An arginine on a loop of the target, the PTS sugar transporter subunit IIB from Bacillales, stood out in this binding site. The starting antibody Fv met it with a salt bridge, a backbone hydrogen bond and an aromatic ring.

The target sequence was: MNILLCCSAGMSTSLLVNKMEKAASEEGVNAKIQAVATTEVRNHINDVDVVLLGPQVRYLLNDIRKIGDEKGVPVDTINPMHYGSCNGKEVLKAAIQLIGK

The Fv began as: VH: QVQLVQSGAEVKKPGASVKVSCKAFGYTFTDYGIHWVRQAPGQGLEWVGWIDPEYGYTNYAQKFQGRVTMTRDTSISTAYMELSRLRSDDTAVYYCARLDYETFALDIWGQGTMVTVSS VL: DIQMTQSPSSVSASVGDRVTIACRASESIDKALNWYQQRPGKAPQLLIYAASNLHSGVPSRFSGSGSGTDFTLTINSLQPEDFATYYCQQGPDGTYTFGGGTKLEIK

This is the structural model for those sequences.
Amino acid sequence: MNILLCCSAGMSTSLLVNKMEKAASEEGVNAKIQAVATTEVRNHINDVDVVLLGPQVRYLLNDIRKIGDEKGVPVDTINPMHYGSCNGKEVLKAAIQLIGK
Amino acid sequence: QVQLVQSGAEVKKPGASVKVSCKAFGYTFTDYGIHWVRQAPGQGLEWVGWIDPEYGYTNYAQKFQGRVTMTRDTSISTAYMELSRLRSDDTAVYYCARLDYETFALDIWGQGTMVTVSS
Amino acid sequence: DIQMTQSPSSVSASVGDRVTIACRASESIDKALNWYQQRPGKAPQLLIYAASNLHSGVPSRFSGSGSGTDFTLTINSLQPEDFATYYCQQGPDGTYTFGGGTKLEIK
């Protein structure tokens, strides 16, 4: 599965990607996780199964959902408690649940 | 211009509750987390917990679980921390601080609110 | 919870000296460590985030390094305004916990 994290491209996102990759490895989940700026979403939307927005860009949720809807890709915000604690396991779980809807 | 302004000093008796306010200026209140950190006289910093103002989700340090409640009113850009069943060792300066989700750092701090608990 | 240990608890130094303060985490926190300065009677101020990045407006004489469990804050060419207490803080791994602080006194 291919998970796209959408943020303003900060160091916090790199930490979260690392935590999610560790969780995927520990759970035996085959996941590719990458982070991009909101302006790059259209360049990746054909290659991903889900888009998750960081708290700092959640104001763009409706705009990014329009892009996702064109390709049948679910888009949602990351729970700010999980983002703010860098809980890679819970963020990965949320991504998997969105893909299964 | 970006600042957090806290309510004034409080003097309480043991067993009472205190509610400290933290008003945000100069930025979009719901785009950042709000943390609460306390400092007893002559002591170090102790993390109390934090709230996401957009959704109101909270996370408390285990020591304070069951005694602290963090809330906010987004219409006035204000966060609150209420601590109940006060005891003398709750005497401290209580700070609010803004969490920058980009860095996971507390980049703006309020001036602090002294809470004194004495019989 | 991750425990943060600072050393030394206090240090005396002269203007112009190099000072190094250490912080150790009880388990690996990658680079998720911040440094704060608290001048007497004032609120803390962010100094360094993510182990080594200077916060806006922080003088270049401050630097941070480390990853995993061992971290350092270095002040090159100590100035009179650097008299303060310094705190390391881990976050966001689960909680946001502070070290015990290092009080820097000017000789």

The structures were computed, and every effect on binding described here came from a calculation on the interface rather than from an experiment. Antibody residues carry H: or L: for the heavy or light chain, target residues have no prefix, and numbering is sequential along each chain. Each variant was compared with the parent sequence, the best design up to that point, and its substitutions were carried forward only where stated.

Trial 1, H:N59W, was predicted to impair binding severely. H:Asn59 in CDR-H2 had only grazed Met81, and with tryptophan there the complex could not be modelled reliably. The large indole may have lacked room.

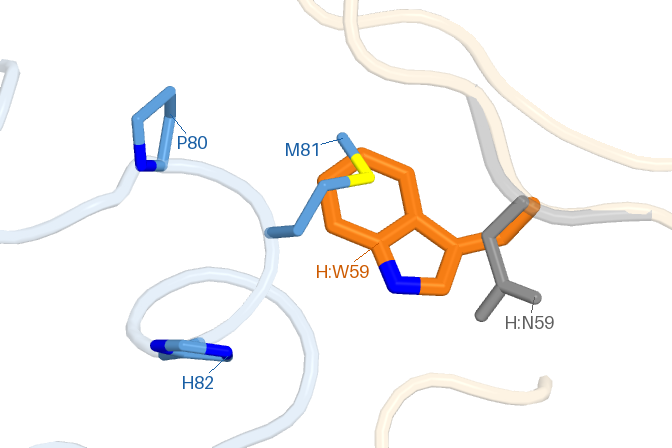
H:N59W is overlaid on the parent pose near Pro80, Met81 and His82, with the old side chain gray, the new one orange and target residues blue. The close-ups each come from a single predicted structure, whose polar contacts are dashed; the text follows the consensus of the predictions, so the two can differ.

In trial 2, H:Y57I/L:N53D greatly reduced predicted binding. H:Tyr57 in CDR-H2 had lain against Asn79, Pro80 and Met81, whereas L:Asn53 in CDR-L2 hardly reached Met11. Losing the ring seemed the likelier cause, but the variant's placement was uncertain and neither substitution was tested alone.

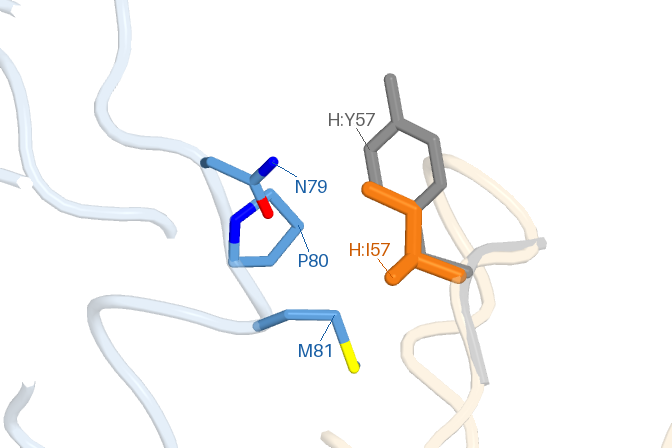
H:Y57I is superimposed on the parent pose beside Asn79, Pro80 and Met81.

With L:N53K, in trial 3, predicted binding was essentially unchanged. The asparagine's faint touch on Met11 gave way to a lysine with no lasting target contact, suggesting that this position contributed little.

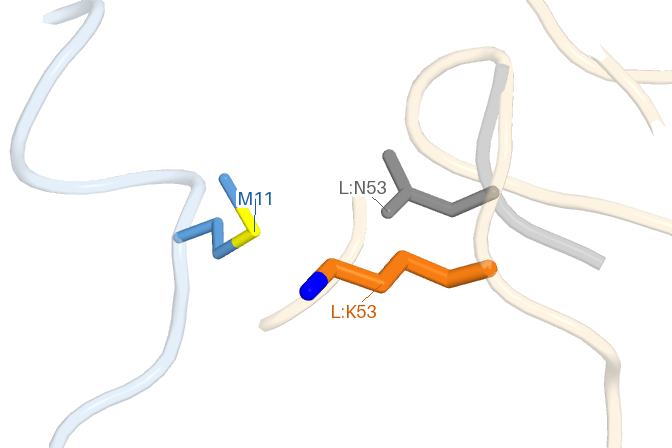
L:N53K is shown with Met11.

Trial 4 introduced H:W50I, and predicted binding was reduced. H:Trp50 in CDR-H2 had covered the helical residues Met81 and Gly84. No dependable structure emerged, but a short, branched isoleucine probably could not replace a broad ring over the flat surface that a glycine leaves.

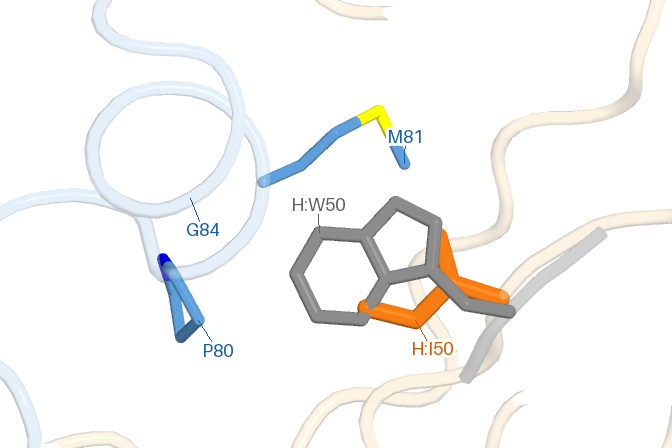
H:W50I appears with Pro80, Met81 and Gly84.

L:P92N, in trial 5, was predicted to impair binding greatly. L:Pro92 in CDR-L3 had rested on Ser85 and Cys86, and the asparagine variant could not be placed with confidence. Either the shape of the new side chain or a change in the loop might have been responsible.

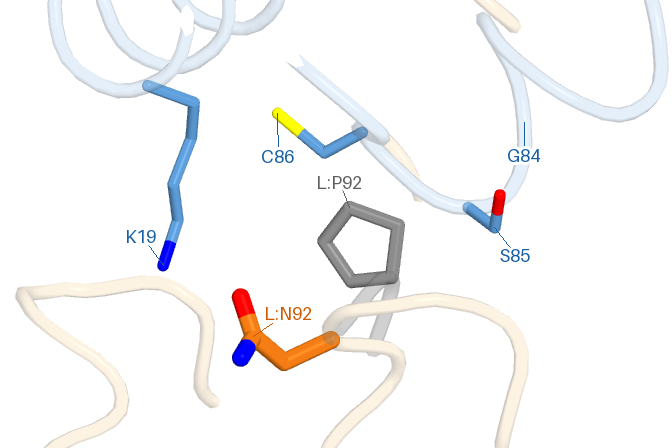
L:P92N is laid onto the parent pose near Lys19, Ser85 and Cys86.

Trial 6 combined H:D52Y/L:D93V and sharply reduced predicted binding. H:Asp52 in CDR-H2 had formed a salt bridge with Arg58 and touched Pro80, while L:Asp93 in CDR-L3 had paired with Lys19. Depriving both basic residues of these partners plausibly explained the result, although the model was unreliable and the blame could not be divided.

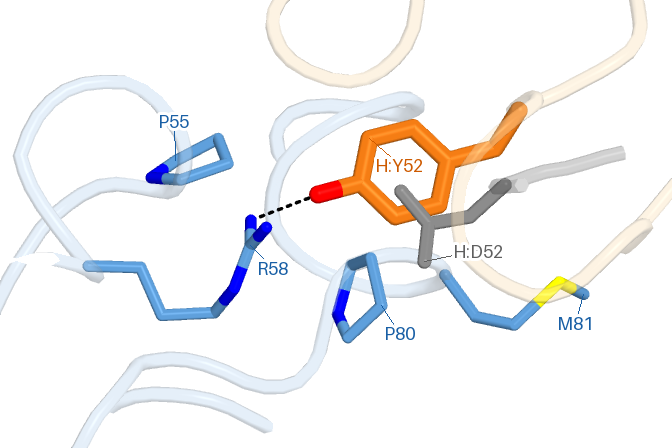
H:D52Y is shown among Pro55, Arg58, Pro80 and Met81.

In trial 7, H:E54Y/H:Y101W left predicted binding about the same. In CDR-H2, H:Tyr54 lay against Arg58 as the glutamate had. In CDR-H3, H:Trp101 kept the tyrosine's contacts with Pro55, Tyr83 and Gly84 and added Gln56, but its backbone hydrogen bond went to Tyr83 instead of Ser12. The neighbouring H:Glu102 lost its hydrogen bond to Gln56. The substitutions could have been individually neutral or could have cancelled out.

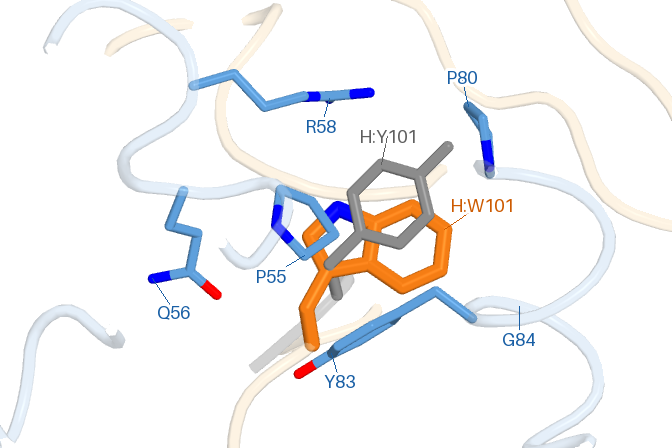
H:Y101W appears with Pro55, Gln56, Tyr83 and Gly84.

For trial 8, H:Y101L/L:P92M, predicted binding was greatly reduced. The pair removed both the ring lying on Pro55, Tyr83 and Gly84 and the compact proline beside Ser85 and Cys86. Without a trustworthy complex, the new contacts could not be read.

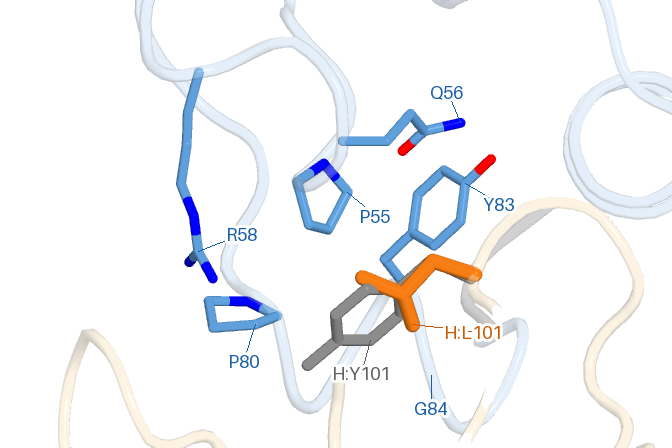
H:Y101L is overlaid on the parent pose near Pro55, Gln56, Tyr83 and Gly84.

Trial 9 tested H:E54Y alone, which was predicted to improve binding. Both side chains rested against Arg58, so the contacts alone did not explain the gain. An aromatic face may have suited the flat, charged guanidinium group better than a glutamate that formed no salt bridge. By implication, H:Y101W had offset this benefit in trial 7. H:E54Y entered the parent sequence.

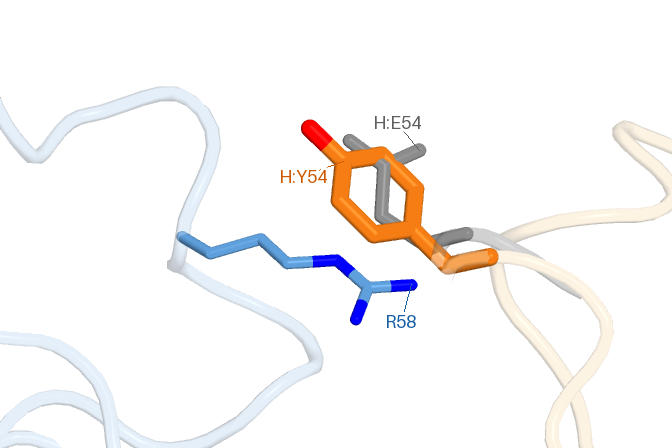
H:E54Y is shown beside Arg58.

In trial 10, L:P92S improved predicted binding and was also carried forward. The proline, which in this parent touched Leu15, Ser85 and Cys86, gave way to a serine hydrogen-bonded to Lys19. Next door, L:Asp93 gained a backbone-to-backbone hydrogen bond with Ser85, while H:Trp50 reached Pro80 and H:Leu99 reached Gly84. Since asparagine had fared poorly here, polarity or a freer backbone was apparently not enough, and serine's small size probably helped the loop settle.

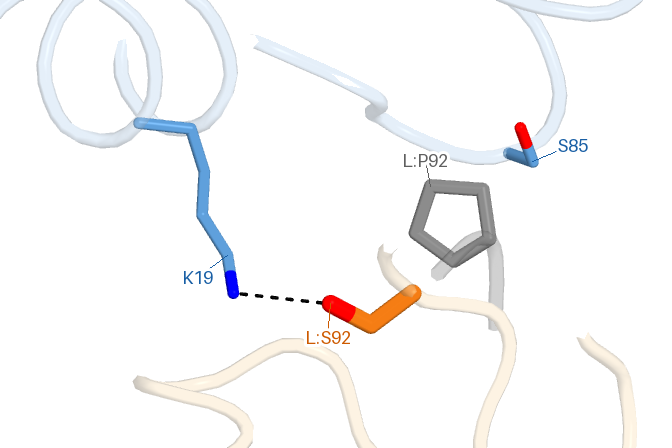
L:P92S appears with Lys19 and Ser85, the earlier binder laid onto the new pose.

Trial 11, H:Y101A/L:S92E, was predicted to impair binding severely. Alanine removed the ring that had contacted Pro55, Gln56, Tyr83 and Gly84, and glutamate replaced the serine bonded to Lys19. Any attraction between glutamate and that lysine did not rescue the pair, whose binding geometry remained unresolved.

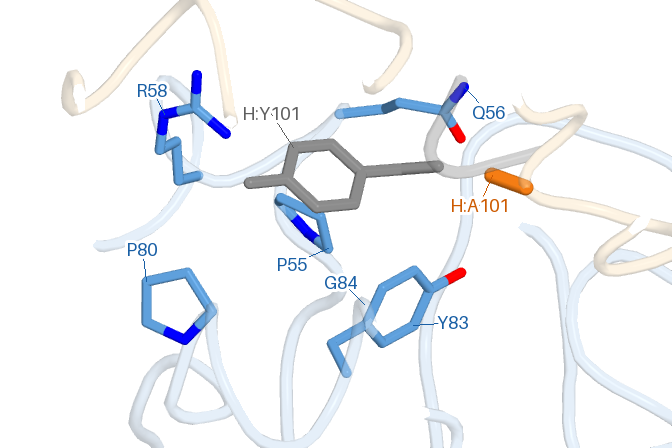
H:Y101A is shown among Pro55, Gln56, Tyr83 and Gly84.

L:S92Q followed in trial 12, and predicted binding fell steeply. Glutamine retained the hydrogen bond to Lys19 and also leaned against it, and L:Asp30 in CDR-L1 gained salt bridges with Lys19 and Lys22. However, L:Asp93 lost both its salt bridge to Lys19 and its backbone bond with Ser85, and H:Tyr57 left Asn79. The longer side chain seemed to disturb an arrangement worth more than the new contacts.

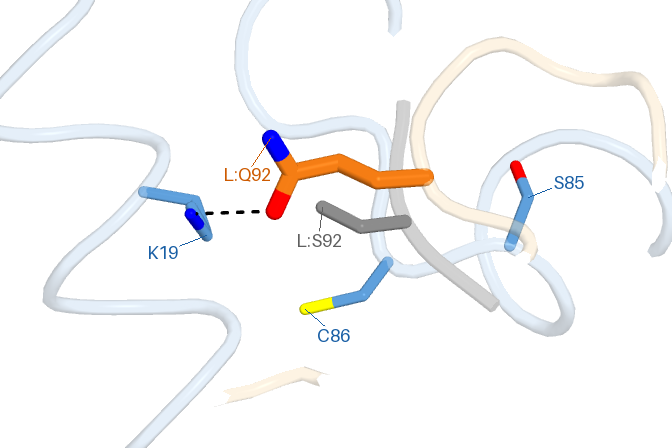
L:S92Q appears beside Lys19, Ser85 and Cys86.

Trial 13 changed CDR-H3 with H:E102N/H:F104L, and predicted binding was improved. H:Asn102 preserved the backbone hydrogen bonds with Ser12, gave up the glutamate's bond to Ser8, and hydrogen-bonded to Gln56, which the glutamate in this parent had merely touched. H:Leu104 kept the phenylalanine's contacts with Ser12, Tyr83, Gly84 and Cys86 but not Leu15, and H:Leu99 lost Gly84. A neutral amide or a smaller hydrophobic group may have fitted more comfortably, though neither could be credited separately. Both joined the parent sequence.

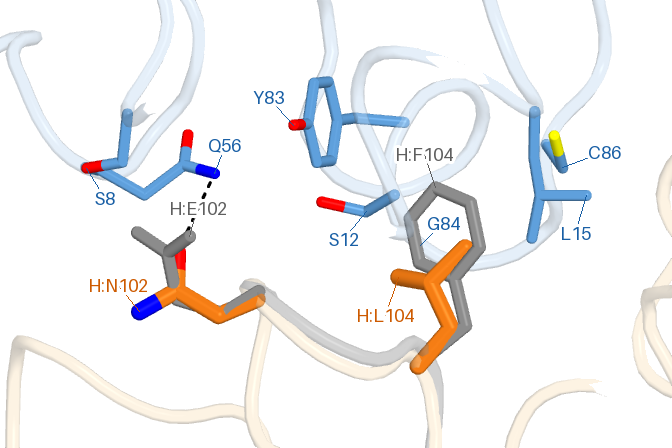
H:E102N/H:F104L is shown with Ser8, Ser12, Leu15, Gln56, Tyr83, Gly84 and Cys86.

In trial 14, H:W50F was predicted to impair binding. Phenylalanine still met Pro80 and Met81 but, unlike tryptophan, missed Gly84, and H:Tyr57 lost contact with Met81. Together with the isoleucine result, this suggested that the full span of the indole mattered.

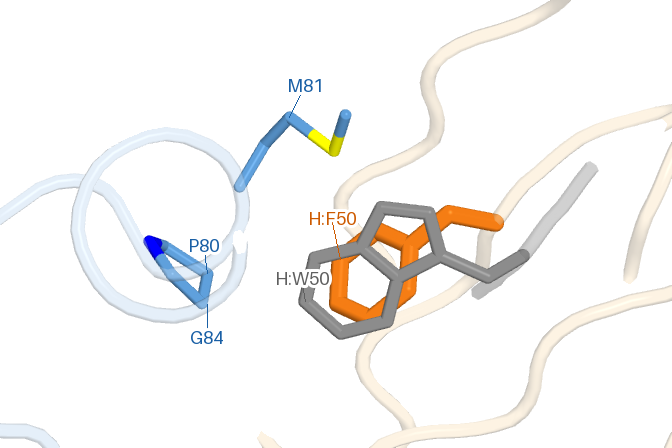
H:W50F appears beside Pro80, Met81 and Gly84.

H:Y101L on its own, in trial 15, greatly reduced predicted binding. Leucine maintained the backbone bond to Ser12 and the contacts with Pro55, Gln56 and Tyr83, but lost Gly84, which H:Leu99 now touched. Farther away, the salt bridge from H:Asp52 to Arg58 disappeared, as did a hydrogen bond from H:Tyr55 to Thr77. An aromatic ring here may therefore have helped seat CDR-H2 as well, consistent with the milder effect of tryptophan.

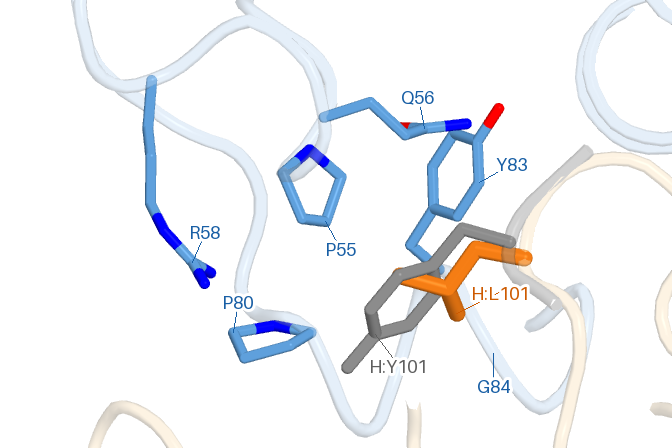
H:Y101L is shown with Pro55, Gln56, Arg58, Tyr83 and Gly84.

With H:Y101R/L:N53F, in trial 16, predicted binding was again much reduced. A flexible cation replaced the tyrosine on Pro55, Gln56, Tyr83 and Gly84, and a ring replaced the asparagine that skimmed Met11. No reliable complex resulted. Earlier trials pointed toward the lost tyrosine, although a cost from L:Phe53 could not be excluded.

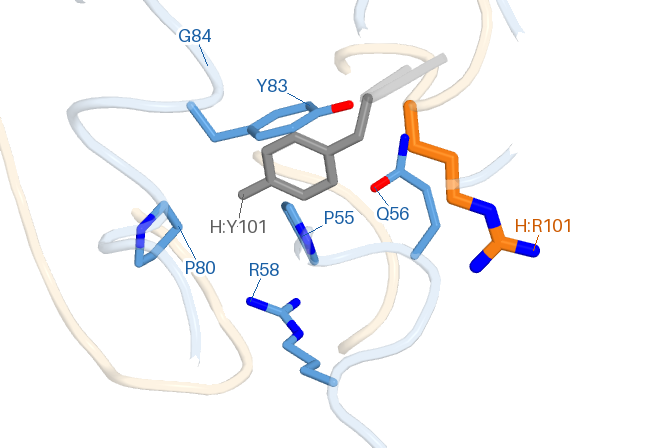
H:Y101R is superimposed on the parent pose near Pro55, Gln56, Arg58 and Tyr83.

Trial 17, H:D52M, was predicted to impair binding greatly. The aspartate had paired with Arg58 and touched Pro80. The variant's placement was doubtful, but methionine, like the tyrosine in trial 6, offered no negative charge, which supported a role for that salt bridge.

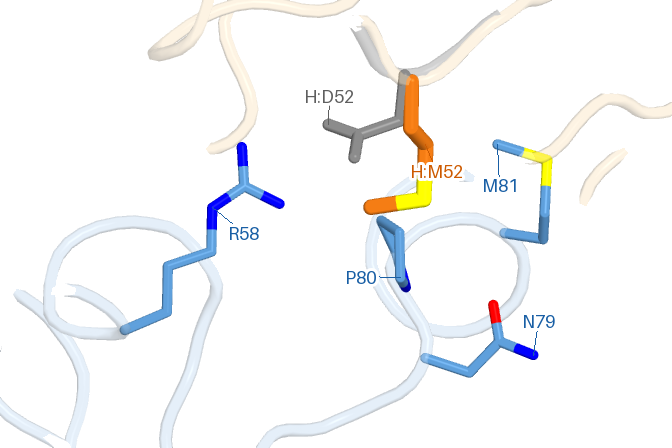
H:D52M is laid onto the parent pose beside Arg58, Asn79, Pro80 and Met81.

The best design in the series was thus that of trial 13, carrying H:E54Y/H:E102N/H:F104L/L:P92S. Its predicted binding was greatly improved over the start, and its interface was modelled with confidence.

Its sequence was: VH: QVQLVQSGAEVKKPGASVKVSCKAFGYTFTDYGIHWVRQAPGQGLEWVGWIDPYYGYTNYAQKFQGRVTMTRDTSISTAYMELSRLRSDDTAVYYCARLDYNTLALDIWGQGTMVTVSS VL: DIQMTQSPSSVSASVGDRVTIACRASESIDKALNWYQQRPGKAPQLLIYAASNLHSGVPSRFSGSGSGTDFTLTINSLQPEDFATYYCQQGSDGTYTFGGGTKLEIK

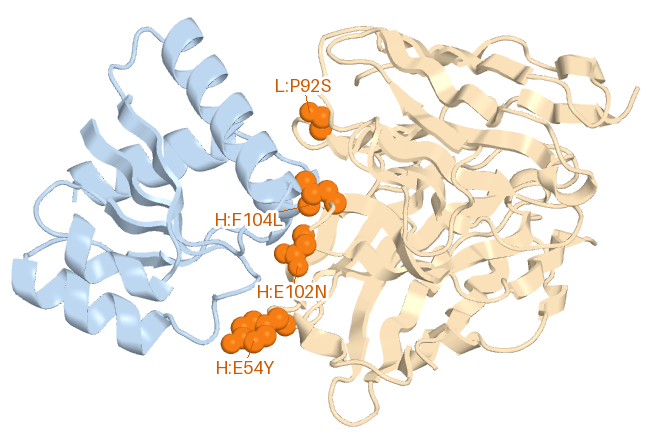
The whole final complex is shown with the target pale blue, the binder pale orange and the side chains that differ from the start as orange spheres.

Taken together, the predictions favored a binder that met Arg58 with a carboxylate at H:Asp52 and aromatic rings at H:Tyr54 and H:Tyr55. They favored broad aromatic side chains over the stretch from Asn79 to Gly84, namely H:Trp50, H:Tyr101 and, less directly tested, H:Tyr57. In CDR-H3, they preferred the neutral H:Asn102 and aliphatic H:Leu104 as a pair, with backbone hydrogen bonds holding Ser12. In CDR-L3, they preferred the small L:Ser92 beside the acidic L:Asp93, both engaging Lys19. The changes they argued against were removing the charge of H:Asp52, shrinking H:Trp50 or H:Tyr101, replacing H:Asn59 with bulky tryptophan, and putting a larger side chain in place of L:Ser92, even one that added contacts.